# Designing a minibinder for an integron gene cassette protein

The target is an integron gene cassette protein from Corallococcus.

Target sequence: MAVYSVAHLGGEFEQGPLSDIFDKLWRELECSDGEHQTVSVKHETEWCLSLYPSGRLVWENVEEDVAPRHMMGVSRETVMALWTALSEGNLSLIDQQPWGSGYGRDVIVIRDGQDAQ

Starting binder: SKLERLYRRIEEDKKGLFPRVVVIVAPPGEEESDAPLVIYINKPRLSKKGRYIIPLTVKAKRLSEENRDLIVNDLREIVSDMKGIELIVFFEQ

The two are predicted to dock like this:
Amino acid sequence: MAVYSVAHLGGEFEQGPLSDIFDKLWRELECSDGEHQTVSVKHETEWCLSLYPSGRLVWENVEEDVAPRHMMGVSRETVMALWTALSEGNLSLIDQQPWGSGYGRDVIVIRDGQDAQ
Amino acid sequence: SKLERLYRRIEEDKKGLFPRVVVIVAPPGEEESDAPLVIYINKPRLSKKGRYIIPLTVKAKRLSEENRDLIVNDLREIVSDMKGIELIVFFEQ
């Protein structure tokens, strides 16, 4: 079983494995009244799947110098499957999804006073 | 904290750097606003290397490419002397 952690809507972290946690994360986001808070699952390698209230799912690793990838409008079933795959260390299954580049078309990344492409 | 410094810097600059639009900076989830431009500052993520990754939601009723560029340039200047910060700016209509 891979080591993973989850980030709750309020920012609290928990270390896995945890029973029924992905459904709880989904419900926290579903009941959120904020457009800008996220829930996420992070593998011990720092690869992370974050779900935004808008339905944006982001695949990224903030410790690596790699571009993030995203999908929009992802179903609950897909999010559950991908979070499960991540918790089991099946990174290749996640990599095979039809990701778009970056965080999305209307997103700008600013690092250390420089624009990101 | 870096989050508090960012908030303060945006508050200072909205009085001087956004003369064409009304800017309201609000904490996440506190208030819906009918202002032409609102900047929400979401909860940061902290990397193991100490970088703050801060999502911002810029909600604007009418957003031209020129206004978007102005907002990006102002945010760039605001963080230009803030070490270890990365902003992820989400533009919404």

All structures and binding outcomes here are computed predictions, not measurements.

## Step 1

Problem: Does R68Y/F90W/F91Y favour predicted binding or disfavour it?

Solution: It disfavours it. Originally, binder R68 forms a salt bridge with target D106, F90 rests against target Y52, R56 and V107, and F91 against target I108. The variant cannot be placed reliably. Lost charge pairing or crowding by tryptophan could be responsible.

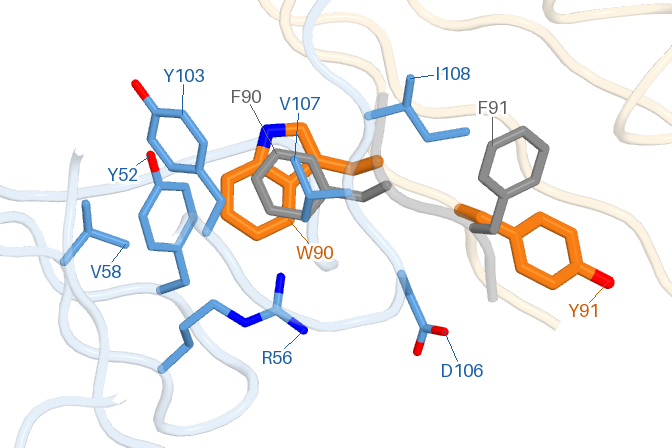
F90W/F91Y near target Y52, R56, V107 and I108, with old side chains gray, new ones orange and target residues blue. Each close-up shows one of several predicted models, with close polar atoms joined by dashes; the discussion ignores those that don't recur across predictions.

## Step 2

Problem: Rate P28E/K43Y/S47G: helps, hurts, or neutral?

Solution: It is predicted to hurt. Binder P28 lies against target H36 and K43 against target G11, while S47 grazes target V62 and E63. No dependable complex emerges afterwards. Removing proline and adding glycine may loosen the backbone.

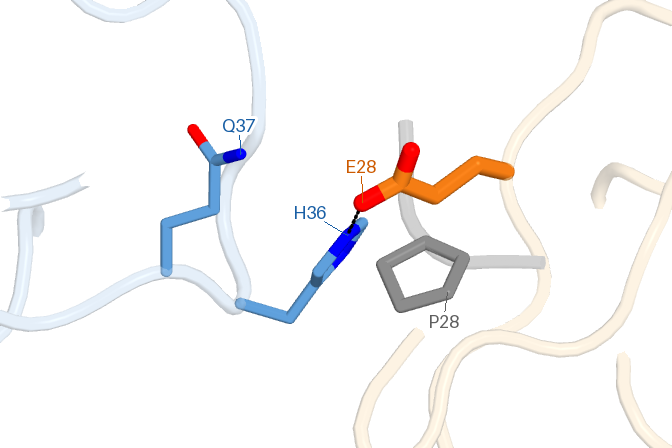
P28E beside target H36 and Q37.

## Step 3

Problem: Is the Y40Q/R45W/I88L variant predicted to bind more strongly?

Solution: No, it is expected to bind more weakly. Binder Y40 and I88 contact target H36 and Y103 respectively, and R45 pairs with target E60. Tryptophan cannot keep that salt bridge, but the new placement is uncertain and no single mutation can be blamed.

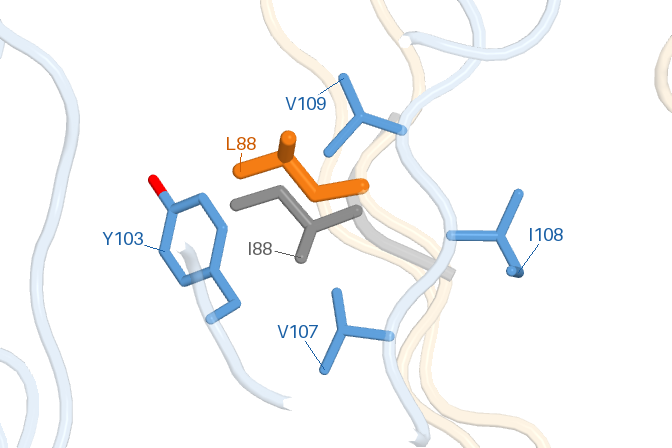
I88L near target Y103, V107 and V109.

## Step 4

Problem: Is predicted binding impaired by R45Q/V72M/L87I?

Solution: Yes, severely. Glutamine removes the charge facing target E60, while the other mutations reshape side chains lying against target I108 and I110. Either kind of change could matter; the new contacts are unresolved.

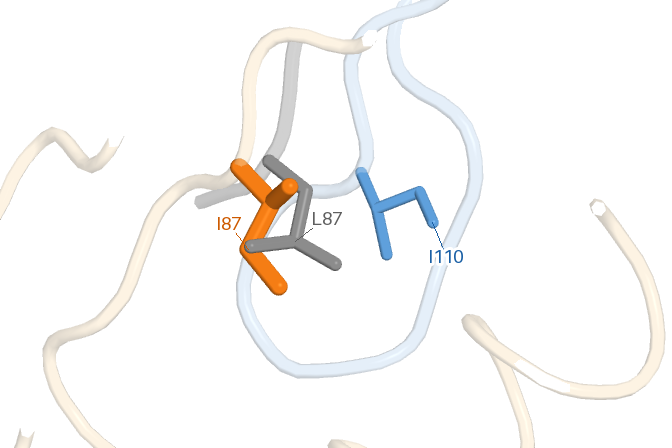
L87I beside target I110.

## Step 5

Problem: What consequence does F90L have for binding?

Solution: Predicted binding becomes much weaker. Binder F90, on strand 5, nestles against target Y52, R56 and V107, and with leucine the binder finds no convincing placement. Hydrophobicity alone seems insufficient: this patch probably needs a broad, flat ring.

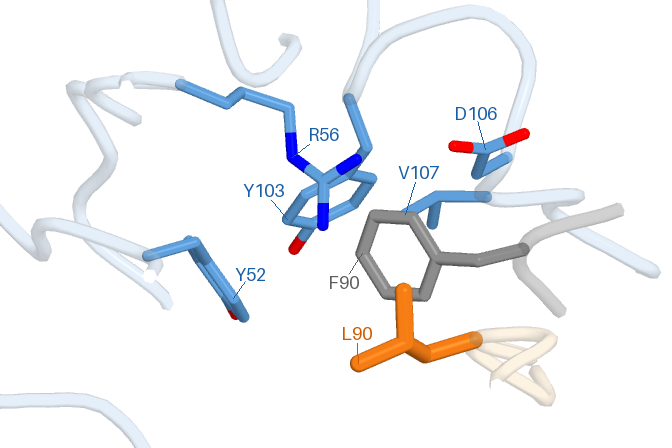
F90L among target Y52, R56, Y103 and V107.

## Step 6

Problem: Does E32M/K49G/V89I favour binding or disfavour it?

Solution: The prediction disfavours it. Binder E32 has no lasting partner, K49 only brushes target E63, and V89 meets target I108 through both packing and backbone pairing. Isoleucine might crowd that pairing, though the variant's geometry is too uncertain to tell.

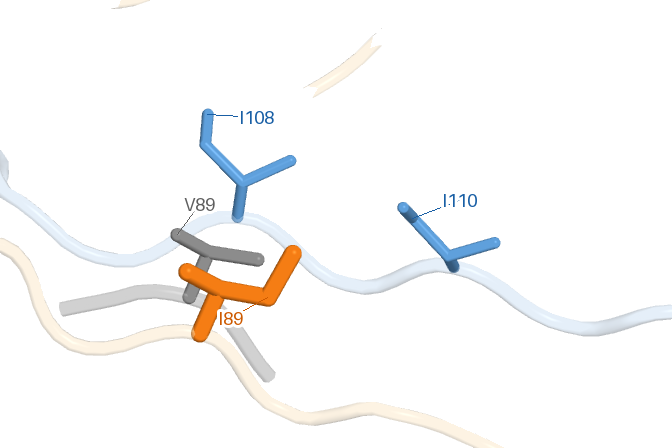
V89I near target I108 and I110.

## Step 7

Problem: Rate K48M: helps, hurts, or neutral?

Solution: It hurts predicted binding. Binder loop residue K48 forms a salt bridge with target E46 and a backbone hydrogen bond to target E63, lying against both. The variant has no trustworthy placement. Methionine is long but neutral, so this acidic patch probably prefers a positive charge.

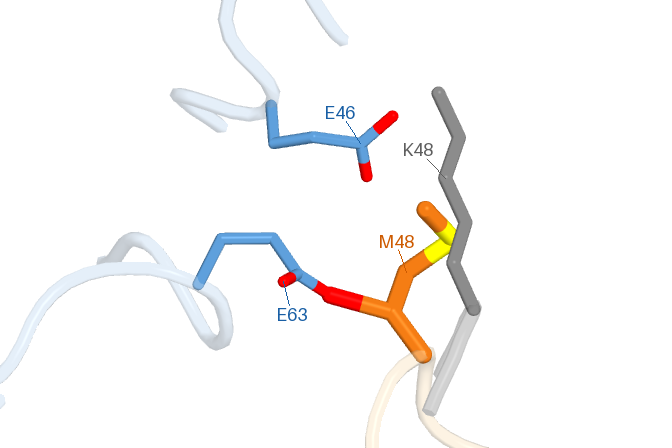
K48M beside target E46 and E63.

## Step 8

Problem: Is the S47T variant predicted to bind more strongly?

Solution: Yes, the predicted gain is large. On binder strand 3, serine only skims target V62 and E63, whereas threonine settles against V62. Its extra methyl group plausibly supplies hydrophobic contact, and its branching suits a strand. Binder P28 loses contact with target H36, and R68 its salt bridge with target D106. The working design now carries S47T.

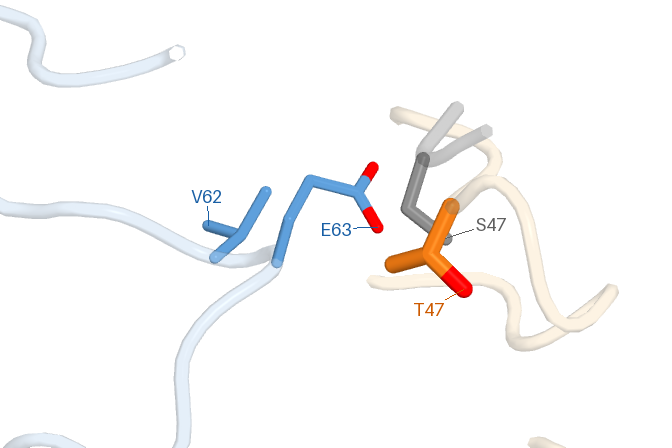
S47T beside target V62 and E63.

## Step 9

Problem: Is predicted binding impaired by Y40F/N42P/T57P?

Solution: Yes, it is impaired. The binder shifts, and its ring at 40 moves from target H36 to E35. P42 loses asparagine's packing and hydrogen bond with H36, and the faint contact at 57 passes from H36 to target Q37. Binder V89 also stops packing against target I108. The prolines may distort the backbone, though neither is tested alone.

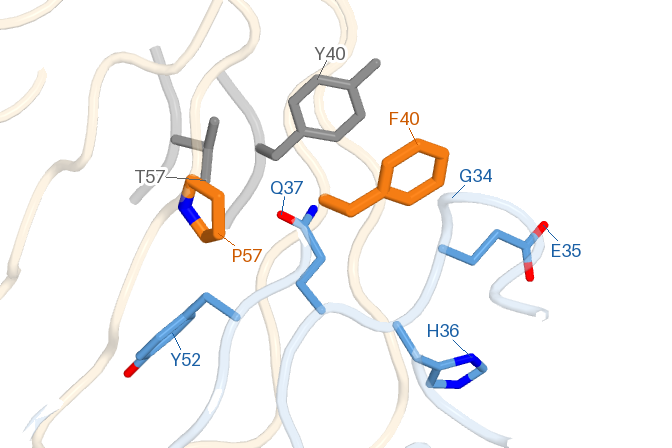
Y40F/T57P near target E35, H36 and Q37.

## Step 10

Problem: What consequence does Y40F/N42P/K48E have for binding?

Solution: Predicted binding becomes much weaker. Two mutations near target H36 recur from step 9, now with a charge reversal facing target E46 and E63. Repulsion in place of a salt bridge could explain the larger setback, but there is no reliable complex to inspect.

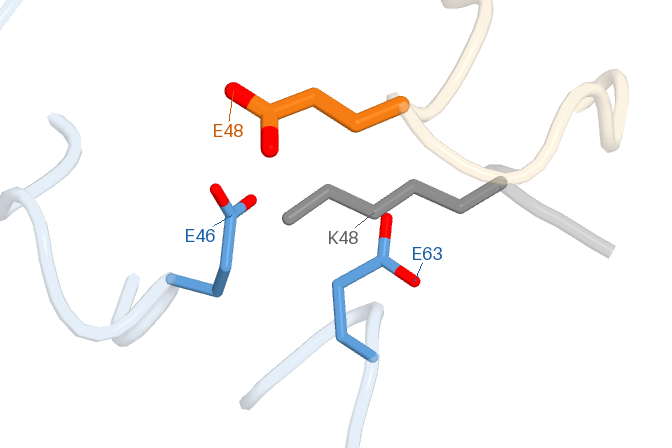
K48E beside target E46 and E63.

## Step 11

Problem: Does I53R favour predicted binding or disfavour it?

Solution: It disfavours it. On binder strand 4, arginine keeps isoleucine's contact with target V62, adding a salt bridge to target E60 and a hydrogen bond to target Y103. The binder shifts: its K49 gains a hydrogen bond to target E63, but R45 loses E60 and I85 loses its backbone bond to target D112. The new arginine seems to compete with established contacts.

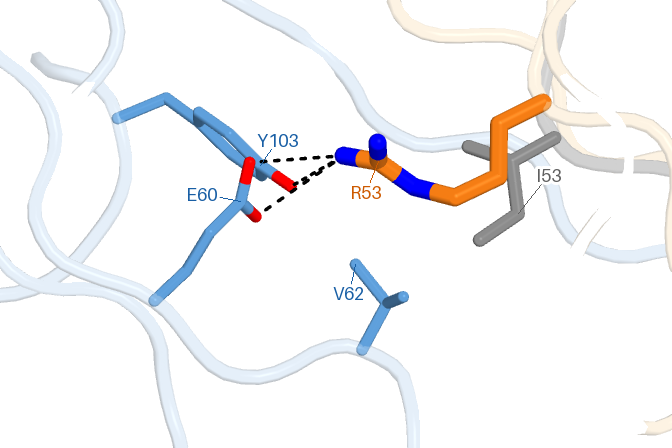
I53R among target E60, V62 and Y103.

## Step 12

Problem: Rate T47V/M82I/F91L: helps, hurts, or neutral?

Solution: It is predicted to hurt greatly. Binder T47 and F91 rest on target V62 and I108 respectively, while M82 hardly reaches target D112. The variant's placement is unresolved. Losing the hydroxyl at 47 or the ring at 91 could contribute.

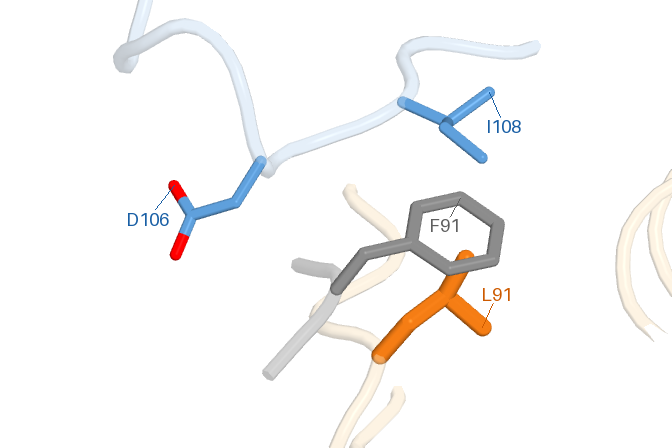
F91L near target D106 and I108.

## Step 13

Problem: Is the P27G/N42D/G84N variant predicted to bind more strongly?

Solution: Yes, stronger binding is expected. Binder position 27 still has no lasting partner, and N84 keeps glycine's backbone hydrogen bond to target D112. D42 trades asparagine's hold on target H36 for a light touch on Q37. These contacts do not explain the gain. All three loop mutations join the working design.

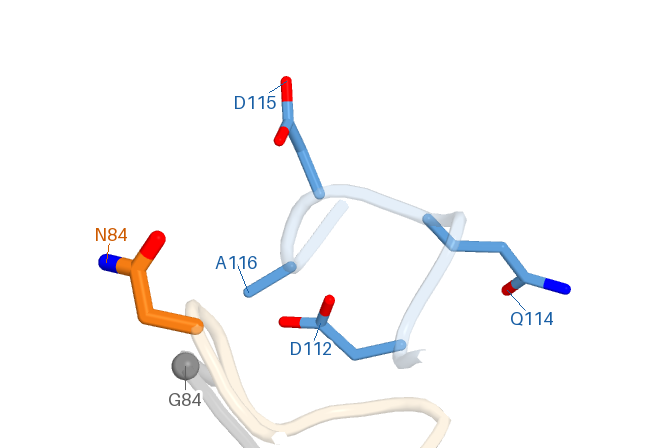
G84N near target D112, Q114 and D115.

## Step 14

Problem: Is predicted binding impaired by D42Y/R68H/N84K?

Solution: Yes, greatly. Binder Y42 gains packing and a hydrogen bond with target H36, and K84 keeps the backbone bond to target D112. The salt bridge from 68 to target D106, present again in the working design, disappears, leaving histidine grazing target I108. Despite new packing elsewhere, binder K48 loses its bridge to target E46, and F90 leaves target Y52 and R56. Steps 5 and 7 suggest those losses are costly.

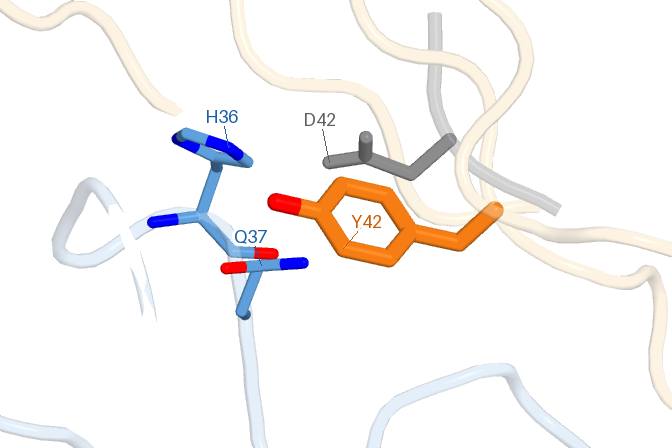
D42Y beside target H36 and Q37.

## Step 15

Problem: What consequence does I54V have for binding?

Solution: Essentially none; predicted binding is about the same. Neither side chain at this binder strand 4 position keeps contact with the target, which probably explains the indifference. The working design retains I54.

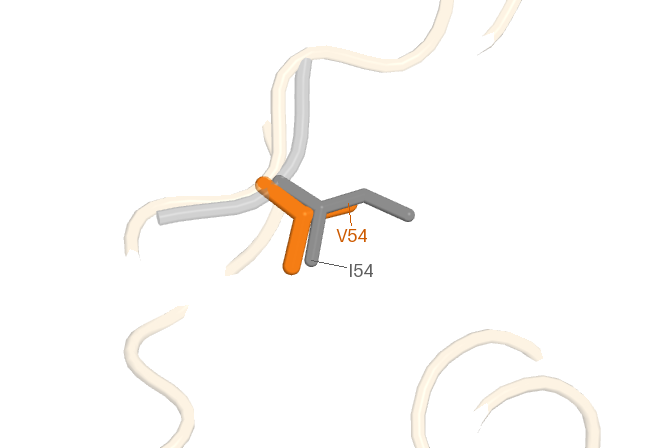
I54V, with no target residue close enough to draw.

## Step 16

Problem: Does N84L/E86Q/L87N favour predicted binding or disfavour it?

Solution: It strongly disfavours it. Binder N84 and L87 make backbone hydrogen bonds to target D112 and I110 respectively, while E86 contacts target V109 and pairs with target R111. No credible placement survives. Neutralising E86, or putting polar asparagine into strand 5, may undermine the strand pairing.

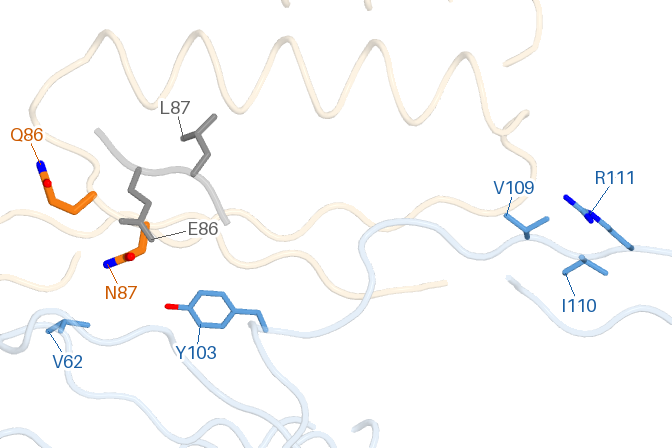
E86Q/L87N near target V109, I110 and R111.

## Step 17

Problem: Rate G16K/F18Q/D42M: helps, hurts, or neutral?

Solution: It is predicted to help. Binder positions 16 and 18 have no stable target contact before or after. Where D42 brushes target Q37, methionine lies against target H36 and Y52, rings that suit a flexible, nonpolar chain. Binder A26 and E30 also engage H36, and F90 reaches target Y103, while L75 and F91 stop packing against target I110 and I108. M42 is a plausible contributor, but its effect is not isolated. All three mutations are kept.

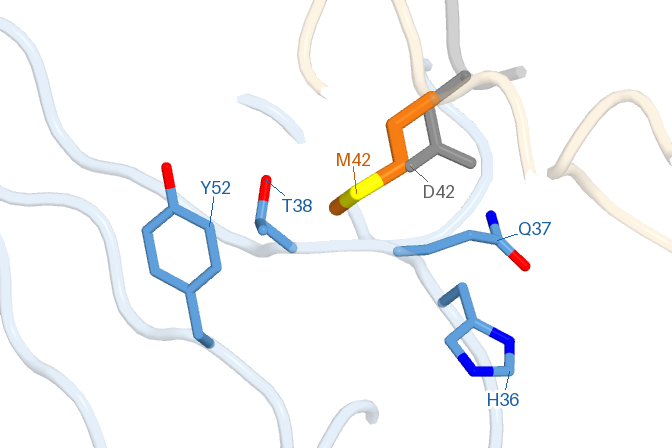
D42M among target H36, Q37, T38 and Y52.

## The resulting design and what the target wants

The best design carries G16K/F18Q/P27G/N42M/S47T/G84N relative to the start. It is predicted to bind far better, with a confidently modelled interface.

Final binder: SKLERLYRRIEEDKKKLQPRVVVIVAGPGEEESDAPLVIYIMKPRLTKKGRYIIPLTVKAKRLSEENRDLIVNDLREIVSDMKNIELIVFFEQ

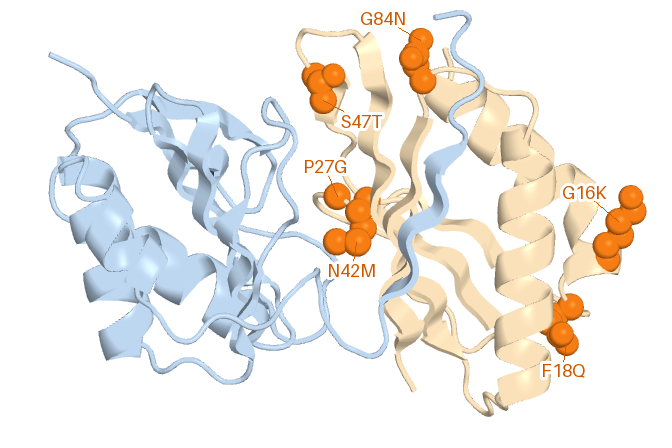
The final complex, with the target pale blue, the binder pale orange and side chains that differ from the start as orange spheres.

The predictions favour a binder strand whose I85, L87 and V89 pair backbone to backbone with target D112, I110 and I108. Along it, acidic E86 meets target R111, and phenylalanine at 90 covers target Y52, R56, Y103 and V107.

They also favour threonine at 47 and hydrophobic isoleucine at 53 against target V62, with positive charges at 45 and 48 facing target E60 and E46. Around target H36, they lean towards tyrosine at 40 and methionine at 42. The evidence is clearest for binder positions 47, 48, 53 and 90, each mutated alone.

The predictions argue against replacing the ring at 90 with leucine, removing the positive charge at 48, or introducing a competing arginine at 53. New contacts appear to be worth little when they displace established ones.